Scientist: What is the target, and where does the binder sit?

Colleague: It is a DUF1579 domain-containing protein from Chitinimonas, possibly just one domain of it. The site spans strands rich in aromatic and other nonpolar residues, plus neighboring loops. All structures and binding effects here come from computation, not measurement.

Scientist: The target sequence is: MSMNEAALAEHRWLARLVGEWAYESECDMGPEQGTGKMSGTEIVRPFGDLWVIGEGSYGSGADSWQSIITLGYHIVDKRFVGTFVANTMTHMWVYSGTLEGDTLTLDAEGPDFHSGKTTQYQDILQIQDSASRTLTSRMLTAEGQWVQIMKASYRRKA

The starting design, a 64-residue helical minibinder, is: MLTKREKKLKSLRKIVDGVESAFGPFMSDKQLQLIAKIYSMLDDPDSDEEEIKSKVVELLIFIR

Modelled complex:
Amino acid sequence: MSMNEAALAEHRWLARLVGEWAYESECDMGPEQGTGKMSGTEIVRPFGDLWVIGEGSYGSGADSWQSIITLGYHIVDKRFVGTFVANTMTHMWVYSGTLEGDTLTLDAEGPDFHSGKTTQYQDILQIQDSASRTLTSRMLTAEGQWVQIMKASYRRKA
Amino acid sequence: MLTKREKKLKSLRKIVDGVESAFGPFMSDKQLQLIAKIYSMLDDPDSDEEEIKSKVVELLIFIR
């Protein structure tokens, strides 16, 4: 038998993301601004039994944007892996992550808003139940503080 | 002393400045046009603040 080719619990956990989702994001713009909001959809499909691929669409008509997320679990390294790309920029977000309960923390790298130097980013994905999940994105500042960039809620479409 | 509106728009401009500085070199032309549109709206005294906020969110949801 070929080693490590069978789907594991981690792969089955990712399969729980499969489906069509209504997306609603909020970005904290400070105490005087409150939050800004945007909506979209994401269709997550299995790619075999080891990966899932999510296709996001945000906005409407000519002012829409698209994204692709890939997620898997590296059996030998025992870490979640994946990518996020969007048709907005050439920076690819390359994920390495860990699962605790129903919370998947995906680490990536990108430029700091101030310095432009490479810093750490996290996408924190939490499955709440069969019909809902959340995503929080945050950046590590030069001062060593995590700053939330956005939070999104996903509800499964009927 | 800044008005409430001026404080809000200054805060939004600071966010857009950071996004452009950090991610502008990677952005598509269409995304750079969105940034230019936001700056134009920030400079227009008649602009709808909620519309500006919505467009700023369009930039932020792809920072992961």

That is our initial template. What about the binder replacements K8->R and F26->M? K8, in helix 1, touches and hydrogen-bonds to target Q33. Loop residue F26 rests against target H91, and its backbone bonds to T90.

Colleague: The pair is expected to help, and this design becomes the template. R8 keeps the Q33 contacts and also reaches target E32, while M26 retains those of F26. Arginine may suit the acidic neighbor, but neither replacement can be credited alone.

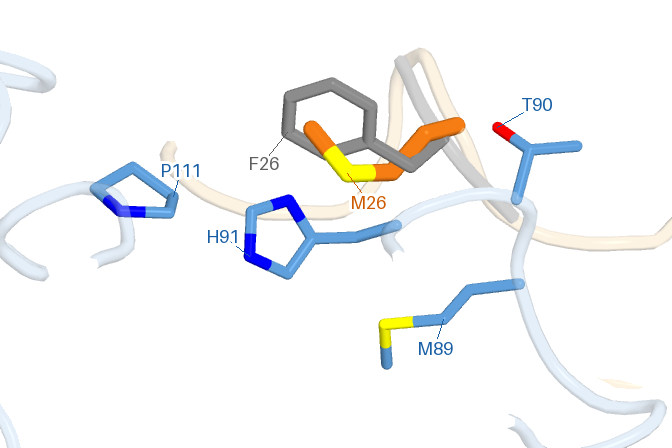
F26->M near target T90 and H91, with the old side chain gray, the new one orange and target residues blue. Throughout, dashed lines are the polar contacts of just the one model drawn; the text goes by what most predictions agree on, which may be fewer bonds.

Scientist: Take V57->N with R64->E. In helix 3, V57 lies against target C27, G36, K37 and M38. R64, at the binder's end, meets target F84 and W93 and forms a salt bridge with D123.

Colleague: They are predicted to destabilize the complex greatly, so the template stays. No reliable binding arrangement emerges. Plausibly, asparagine is too polar for valine's patch and glutamate repels D123.

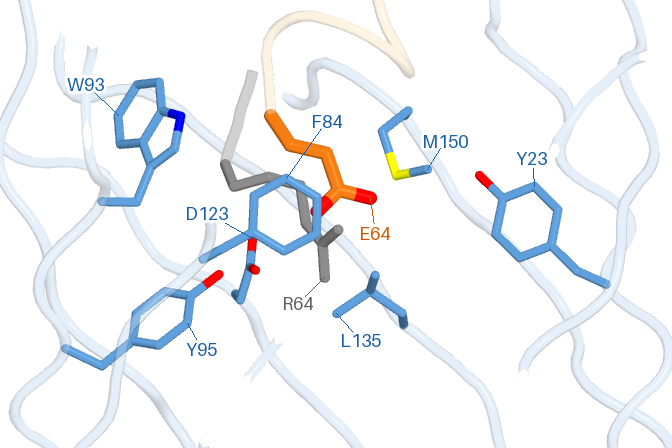
R64->E overlaid on the template's pose, near target F84, W93 and D123.

Scientist: And L12->V with F23->W, both in helix 1? L12 touches target M29 and Q33, and F23 sits among M89, W93, P111 and F113.

Colleague: That is expected to hurt badly. V12 keeps the same partners, while W23 trades target F113 for H91, and binder V57 loses target C27. The larger ring may shift how the binder sits.

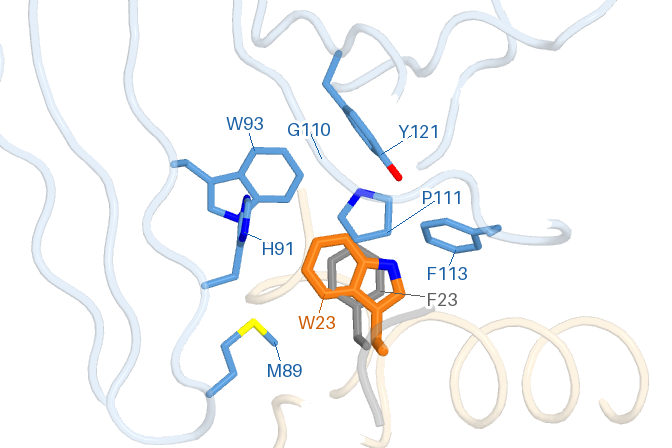
F23->W among target M89, H91, W93, P111 and F113.

Scientist: Suppose F23->Y adds a hydroxyl in that nonpolar cluster, and R64->L replaces the partner of target D123.

Colleague: Strong destabilization is predicted. Binder Y23 hydrogen-bonds to target Y121 and the P111 backbone, but leaves W93. L64 touches only target M150. The new bonds apparently cannot offset the lost salt bridge and aromatic contacts.

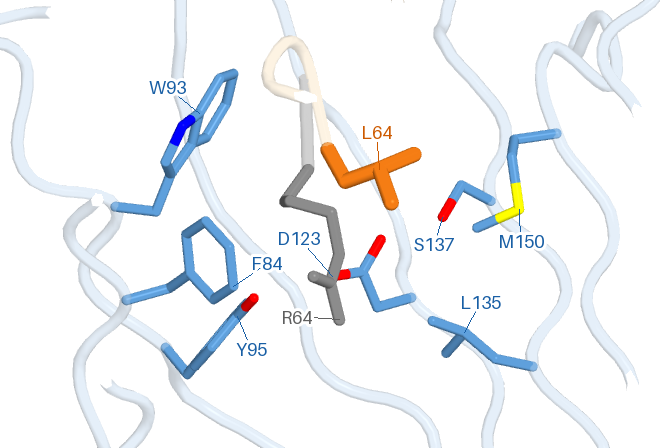
R64->L near target F84, W93, D123 and M150.

Scientist: What about F23->L, in the same cluster, with F62->M? F62 ends helix 3 among target Y58, W65, F84, A86 and T88, with its backbone bonded to W93.

Colleague: This is expected to hurt severely, and the binder's placement becomes uncertain. Both new residues are hydrophobic, so these aromatic surroundings may call for the shape of a ring as well.

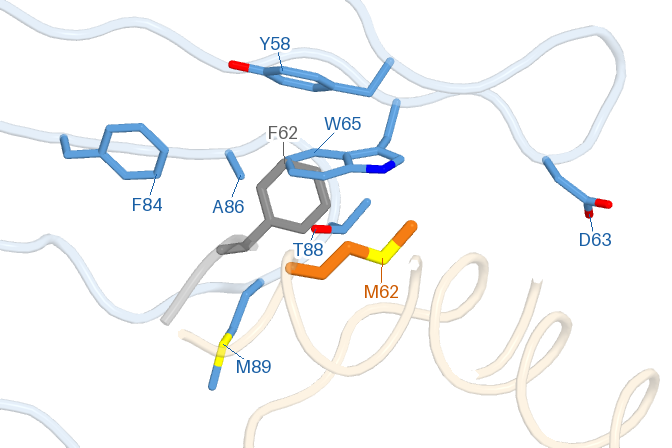
F62->M near target Y58, W65, F84 and T88.

Scientist: Consider K53->R with R64->E, again at the D123 salt bridge. K53, in helix 3, runs along target M29, Q33 and T35 and bonds to the Q33 backbone.

Colleague: The design is predicted to destabilize the complex substantially. R53 hydrogen-bonds to Q33 and T35 but gives up lysine's packing, and E64 touches only target M150. Charge reversal is a likely contributor, though it is not isolated.

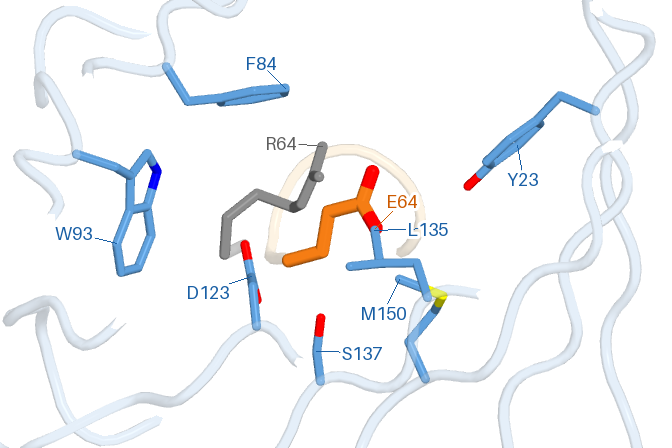
R64->E near target W93, D123 and M150.

Scientist: How do L12->Y and A22->G fare? L12 contacts target M29 and Q33, and A22, also in helix 1, touches P111.

Colleague: They are expected to hurt a great deal, with no dependable model of the interface. Tyrosine may fit poorly, while glycine removes a methyl group and tends to loosen helices.

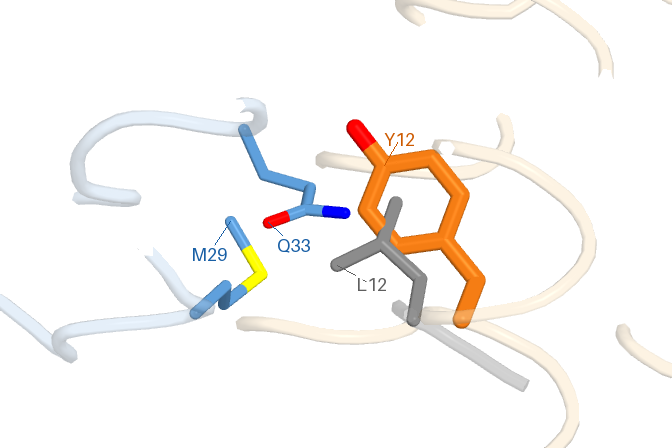
L12->Y beside target M29 and Q33.

Scientist: Now K53->Q with S54->F. K53 lies along target M29, Q33 and T35, and S54 hydrogen-bonds to the K37 backbone.

Colleague: The prediction is a large destabilization. Q53 only grazes target Q33 through G36. F54 contacts K37 and M38 without the hydrogen bond, and binder V57 loses M38. The added ring seems a poor exchange for bonds along this strand and loop.

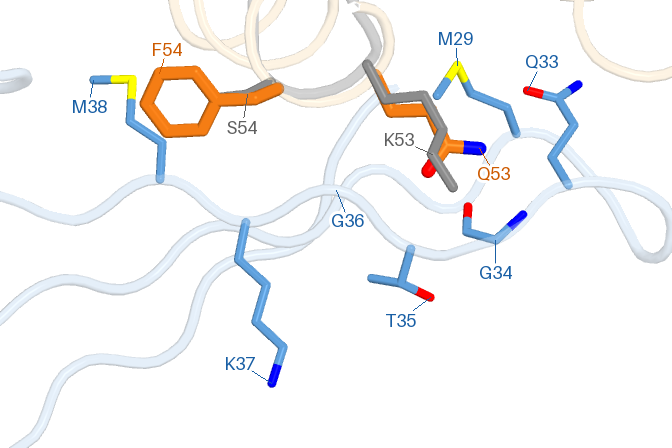
K53->Q and S54->F along target Q33, T35, K37 and M38.

Scientist: What of E49->A and E58->P in helix 3? E49 just brushes target Q33, whereas E58 touches M38 and hydrogen-bonds to W65.

Colleague: Expect them to hurt considerably. A49 has no consistent partner, and P58 keeps M38 but cannot accept the side-chain bond from W65. Proline may also distort the helix, and several helix 1 contacts disappear.

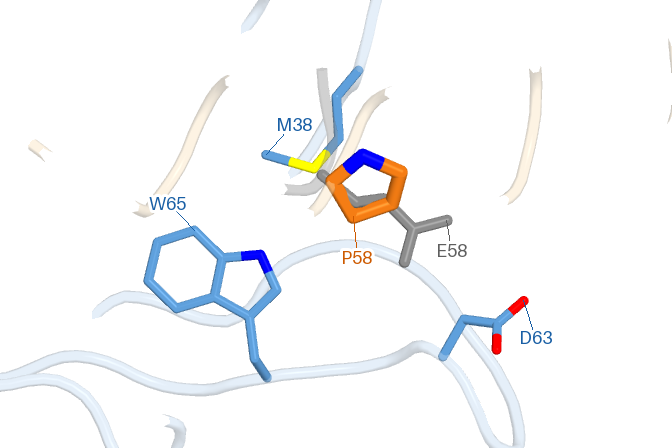
E58->P near target M38 and W65.

Scientist: Try M26->R and V57->Q. M26 adjoins target T90 and H91, and V57 covers C27 and G36 through M38.

Colleague: These are predicted to destabilize the complex severely, leaving the binding mode unresolved. Glutamine may be too long and polar for valine's place, but arginine's share is unknown.

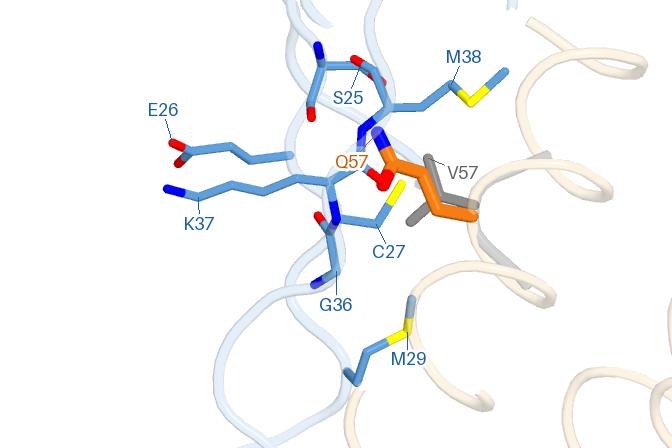
V57->Q overlaid on the template's pose, near target C27, G36, K37 and M38.

Scientist: And V57->A on that strand patch, with F62->M amid target Y58, W65 and F84?

Colleague: The pair is expected to hurt greatly. A57 touches only target M29 and G36. M62 keeps W65 and T88 but loses Y58, F84, A86 and the bond to W93. Both sites are probably underfilled.

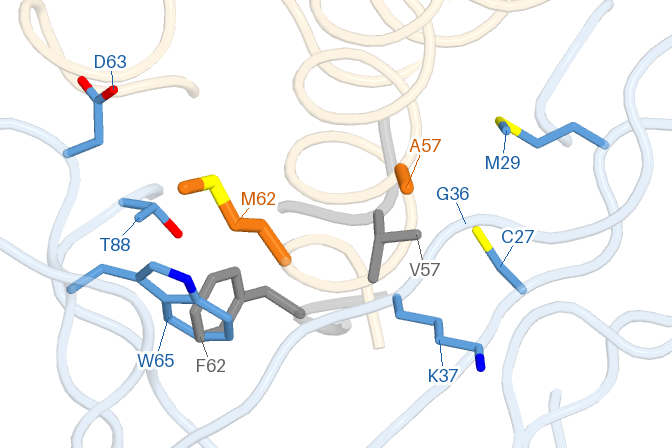
F62->M and V57->A near target M29, G36, W65 and T88.

Scientist: Take the loop replacements M27->L and I63->F. M27 lightly touches target T88 and M89, and I63 nestles against W93, F113 and Y121.

Colleague: Marked destabilization is predicted. L27 remains marginal, while F63 keeps only target F113, and helix 1 loses contacts too. The ring may not fit where branched isoleucine does.

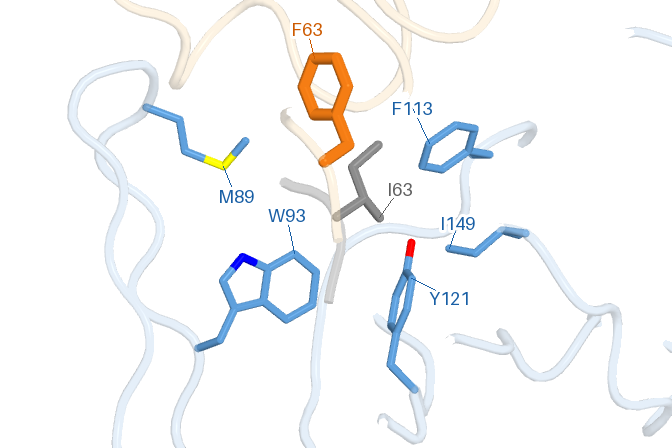
I63->F near target W93, F113 and Y121.

Scientist: What about A22->S, next to target P111, with I63->M in that aromatic pocket?

Colleague: They are expected to hurt heavily, and no trustworthy pose results. Serine brings polarity to a nonpolar contact, and flexible methionine may fill the pocket less well. Either could be responsible.

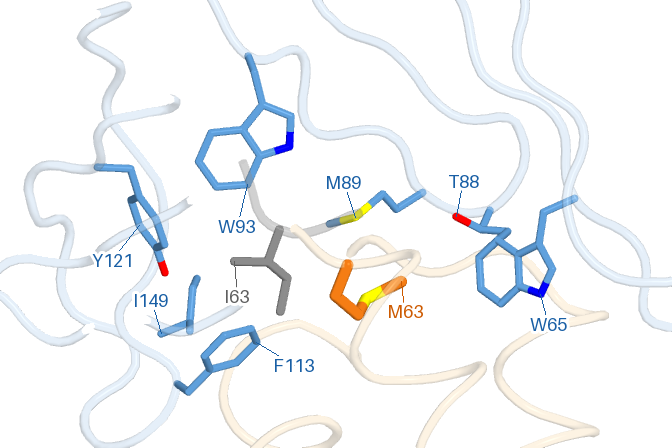
I63->M near target W93, F113, Y121 and I149.

Scientist: Consider L60->F and I61->A in helix 3. L60 contacts target C27, F113 and I149, and I61 meets Y58 and M150.

Colleague: That is predicted to destabilize the complex sharply. F60 keeps leucine's partners, but A61 exchanges its own for target M38 and W65. Lost bulk at 61 or crowding at 60 could explain it.

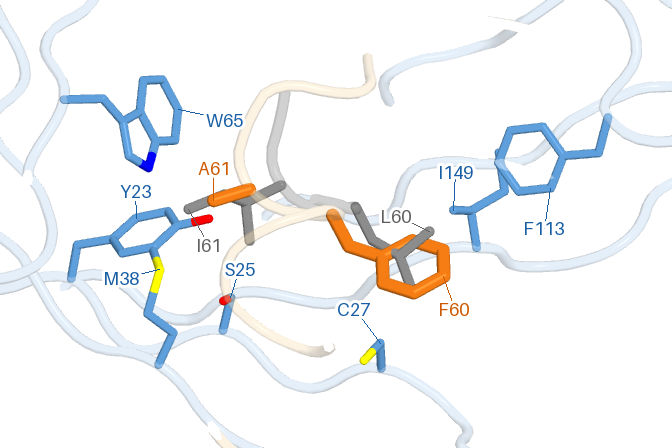
L60->F and I61->A near target C27, M38, W65, F113 and I149.

Scientist: How about M27->V with Q31->V? M27 skims target T88 and M89, and Q31, in helix 2, lies against W65 and T88.

Colleague: The design is expected to hurt badly, and its docking is uncertain. The contacts offer no clear explanation, though valine is short and a mediocre helix former.

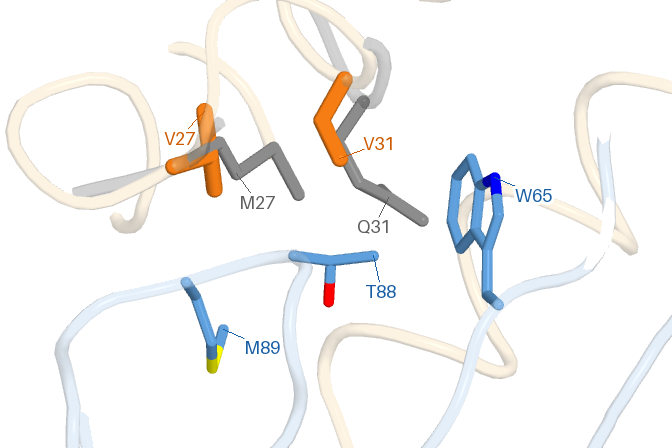
Q31->V and M27->V near target W65, T88 and M89.

Scientist: And L12->E with G18->A in helix 1? L12 meets target M29 and Q33, while G18 has only slight contact with F113.

Colleague: A large destabilization is predicted, without a credible pose. Glutamate would put charge beside nonpolar M29, and alanine might crowd F113, but both are inferences.

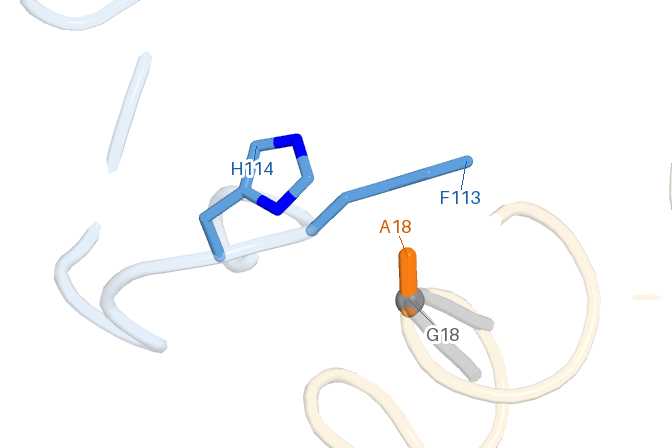
G18->A overlaid on the template's pose, near target F113 and H114.

Scientist: Take Q31->F with S54->D. Q31 touches target W65 and T88, and S54 bonds to the K37 backbone.

Colleague: Together they are predicted to stabilize the complex, and this design becomes the template. Both positions keep their partners, and binder E58 now also leans against target W65. Phenylalanine may complement that tryptophan, while aspartate preserves the bond near a positive lysine. Their contributions cannot be separated.

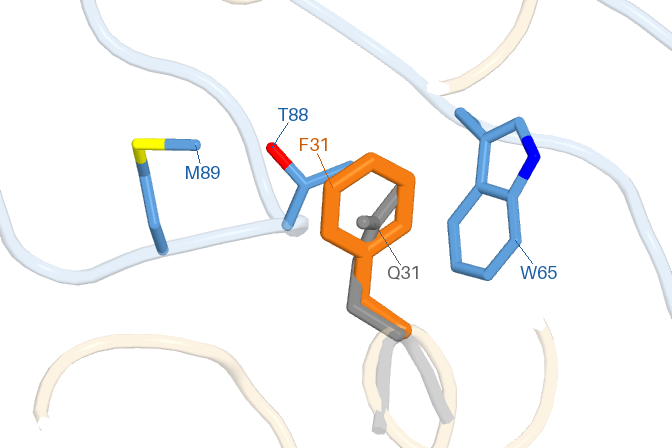
Q31->F beside target W65, T88 and M89.

Scientist: On that template, what about I15->K and V57->A? I15, in helix 1, grazes target M29, and V57 spans C27 and G36 through M38.

Colleague: They are expected to hurt substantially, so the template stays. K15 rests against M29, A57 loses target M38, and binder L12 loses target Q33. Alanine again seems too small, though the added charge may matter too.

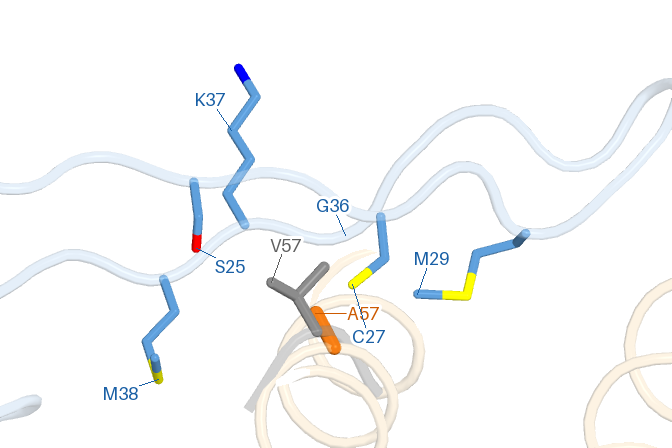
V57->A near target C27, G36, K37 and M38.

Scientist: And V57->A on the same patch, with I61->N, where isoleucine touches target Y58 and M150?

Colleague: Severe destabilization is predicted, with no well-defined placement. Shrinking one nonpolar side chain and making another polar probably undermines this face of helix 3.

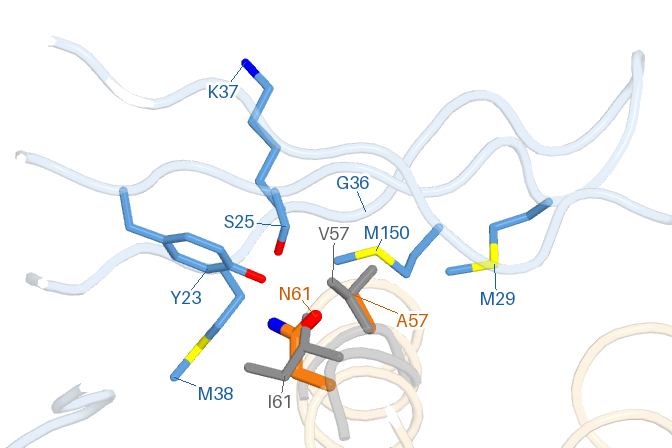
V57->A and I61->N overlaid on the template's pose, near target G36, M38 and M150.

Scientist: Which design comes out best overall?

Colleague: The one carrying K8->R, F26->M, Q31->F and S54->D. It is predicted to form a more stable complex than the start, with a confidently modelled interface. Its sequence is: MLTKREKRLKSLRKIVDGVESAFGPMMSDKFLQLIAKIYSMLDDPDSDEEEIKDKVVELLIFIR

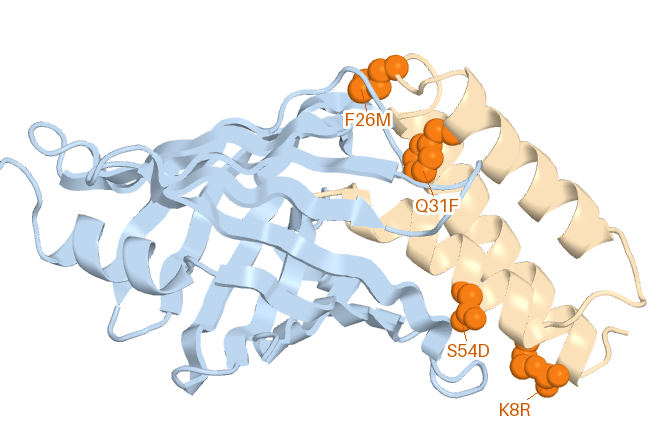
The whole final complex, with the target pale blue, the binder pale orange and side chains that differ from the start as orange spheres.

Scientist: So what does this target want from a binder?

Colleague: The predictions favor a closely fitted nonpolar core: phenylalanine at binder positions 23 and 62 against the target's aromatics, and branched aliphatic side chains at 57, 60, 61 and 63. They also favor binder R64 pairing with target D123, E58 bonding to W65, and L12 and K53 along M29 and Q33, while the backbone at binder 26 and 28 bonds to target T90 and T88.

The predicted gains come around that core, with R8, M26, F31 and D54 preserving existing contacts. The predictions argue against resizing core residues or making them polar, removing the positive charge at 64, and putting proline at 58. Since replacements always come in pairs, each single-position preference remains an inference.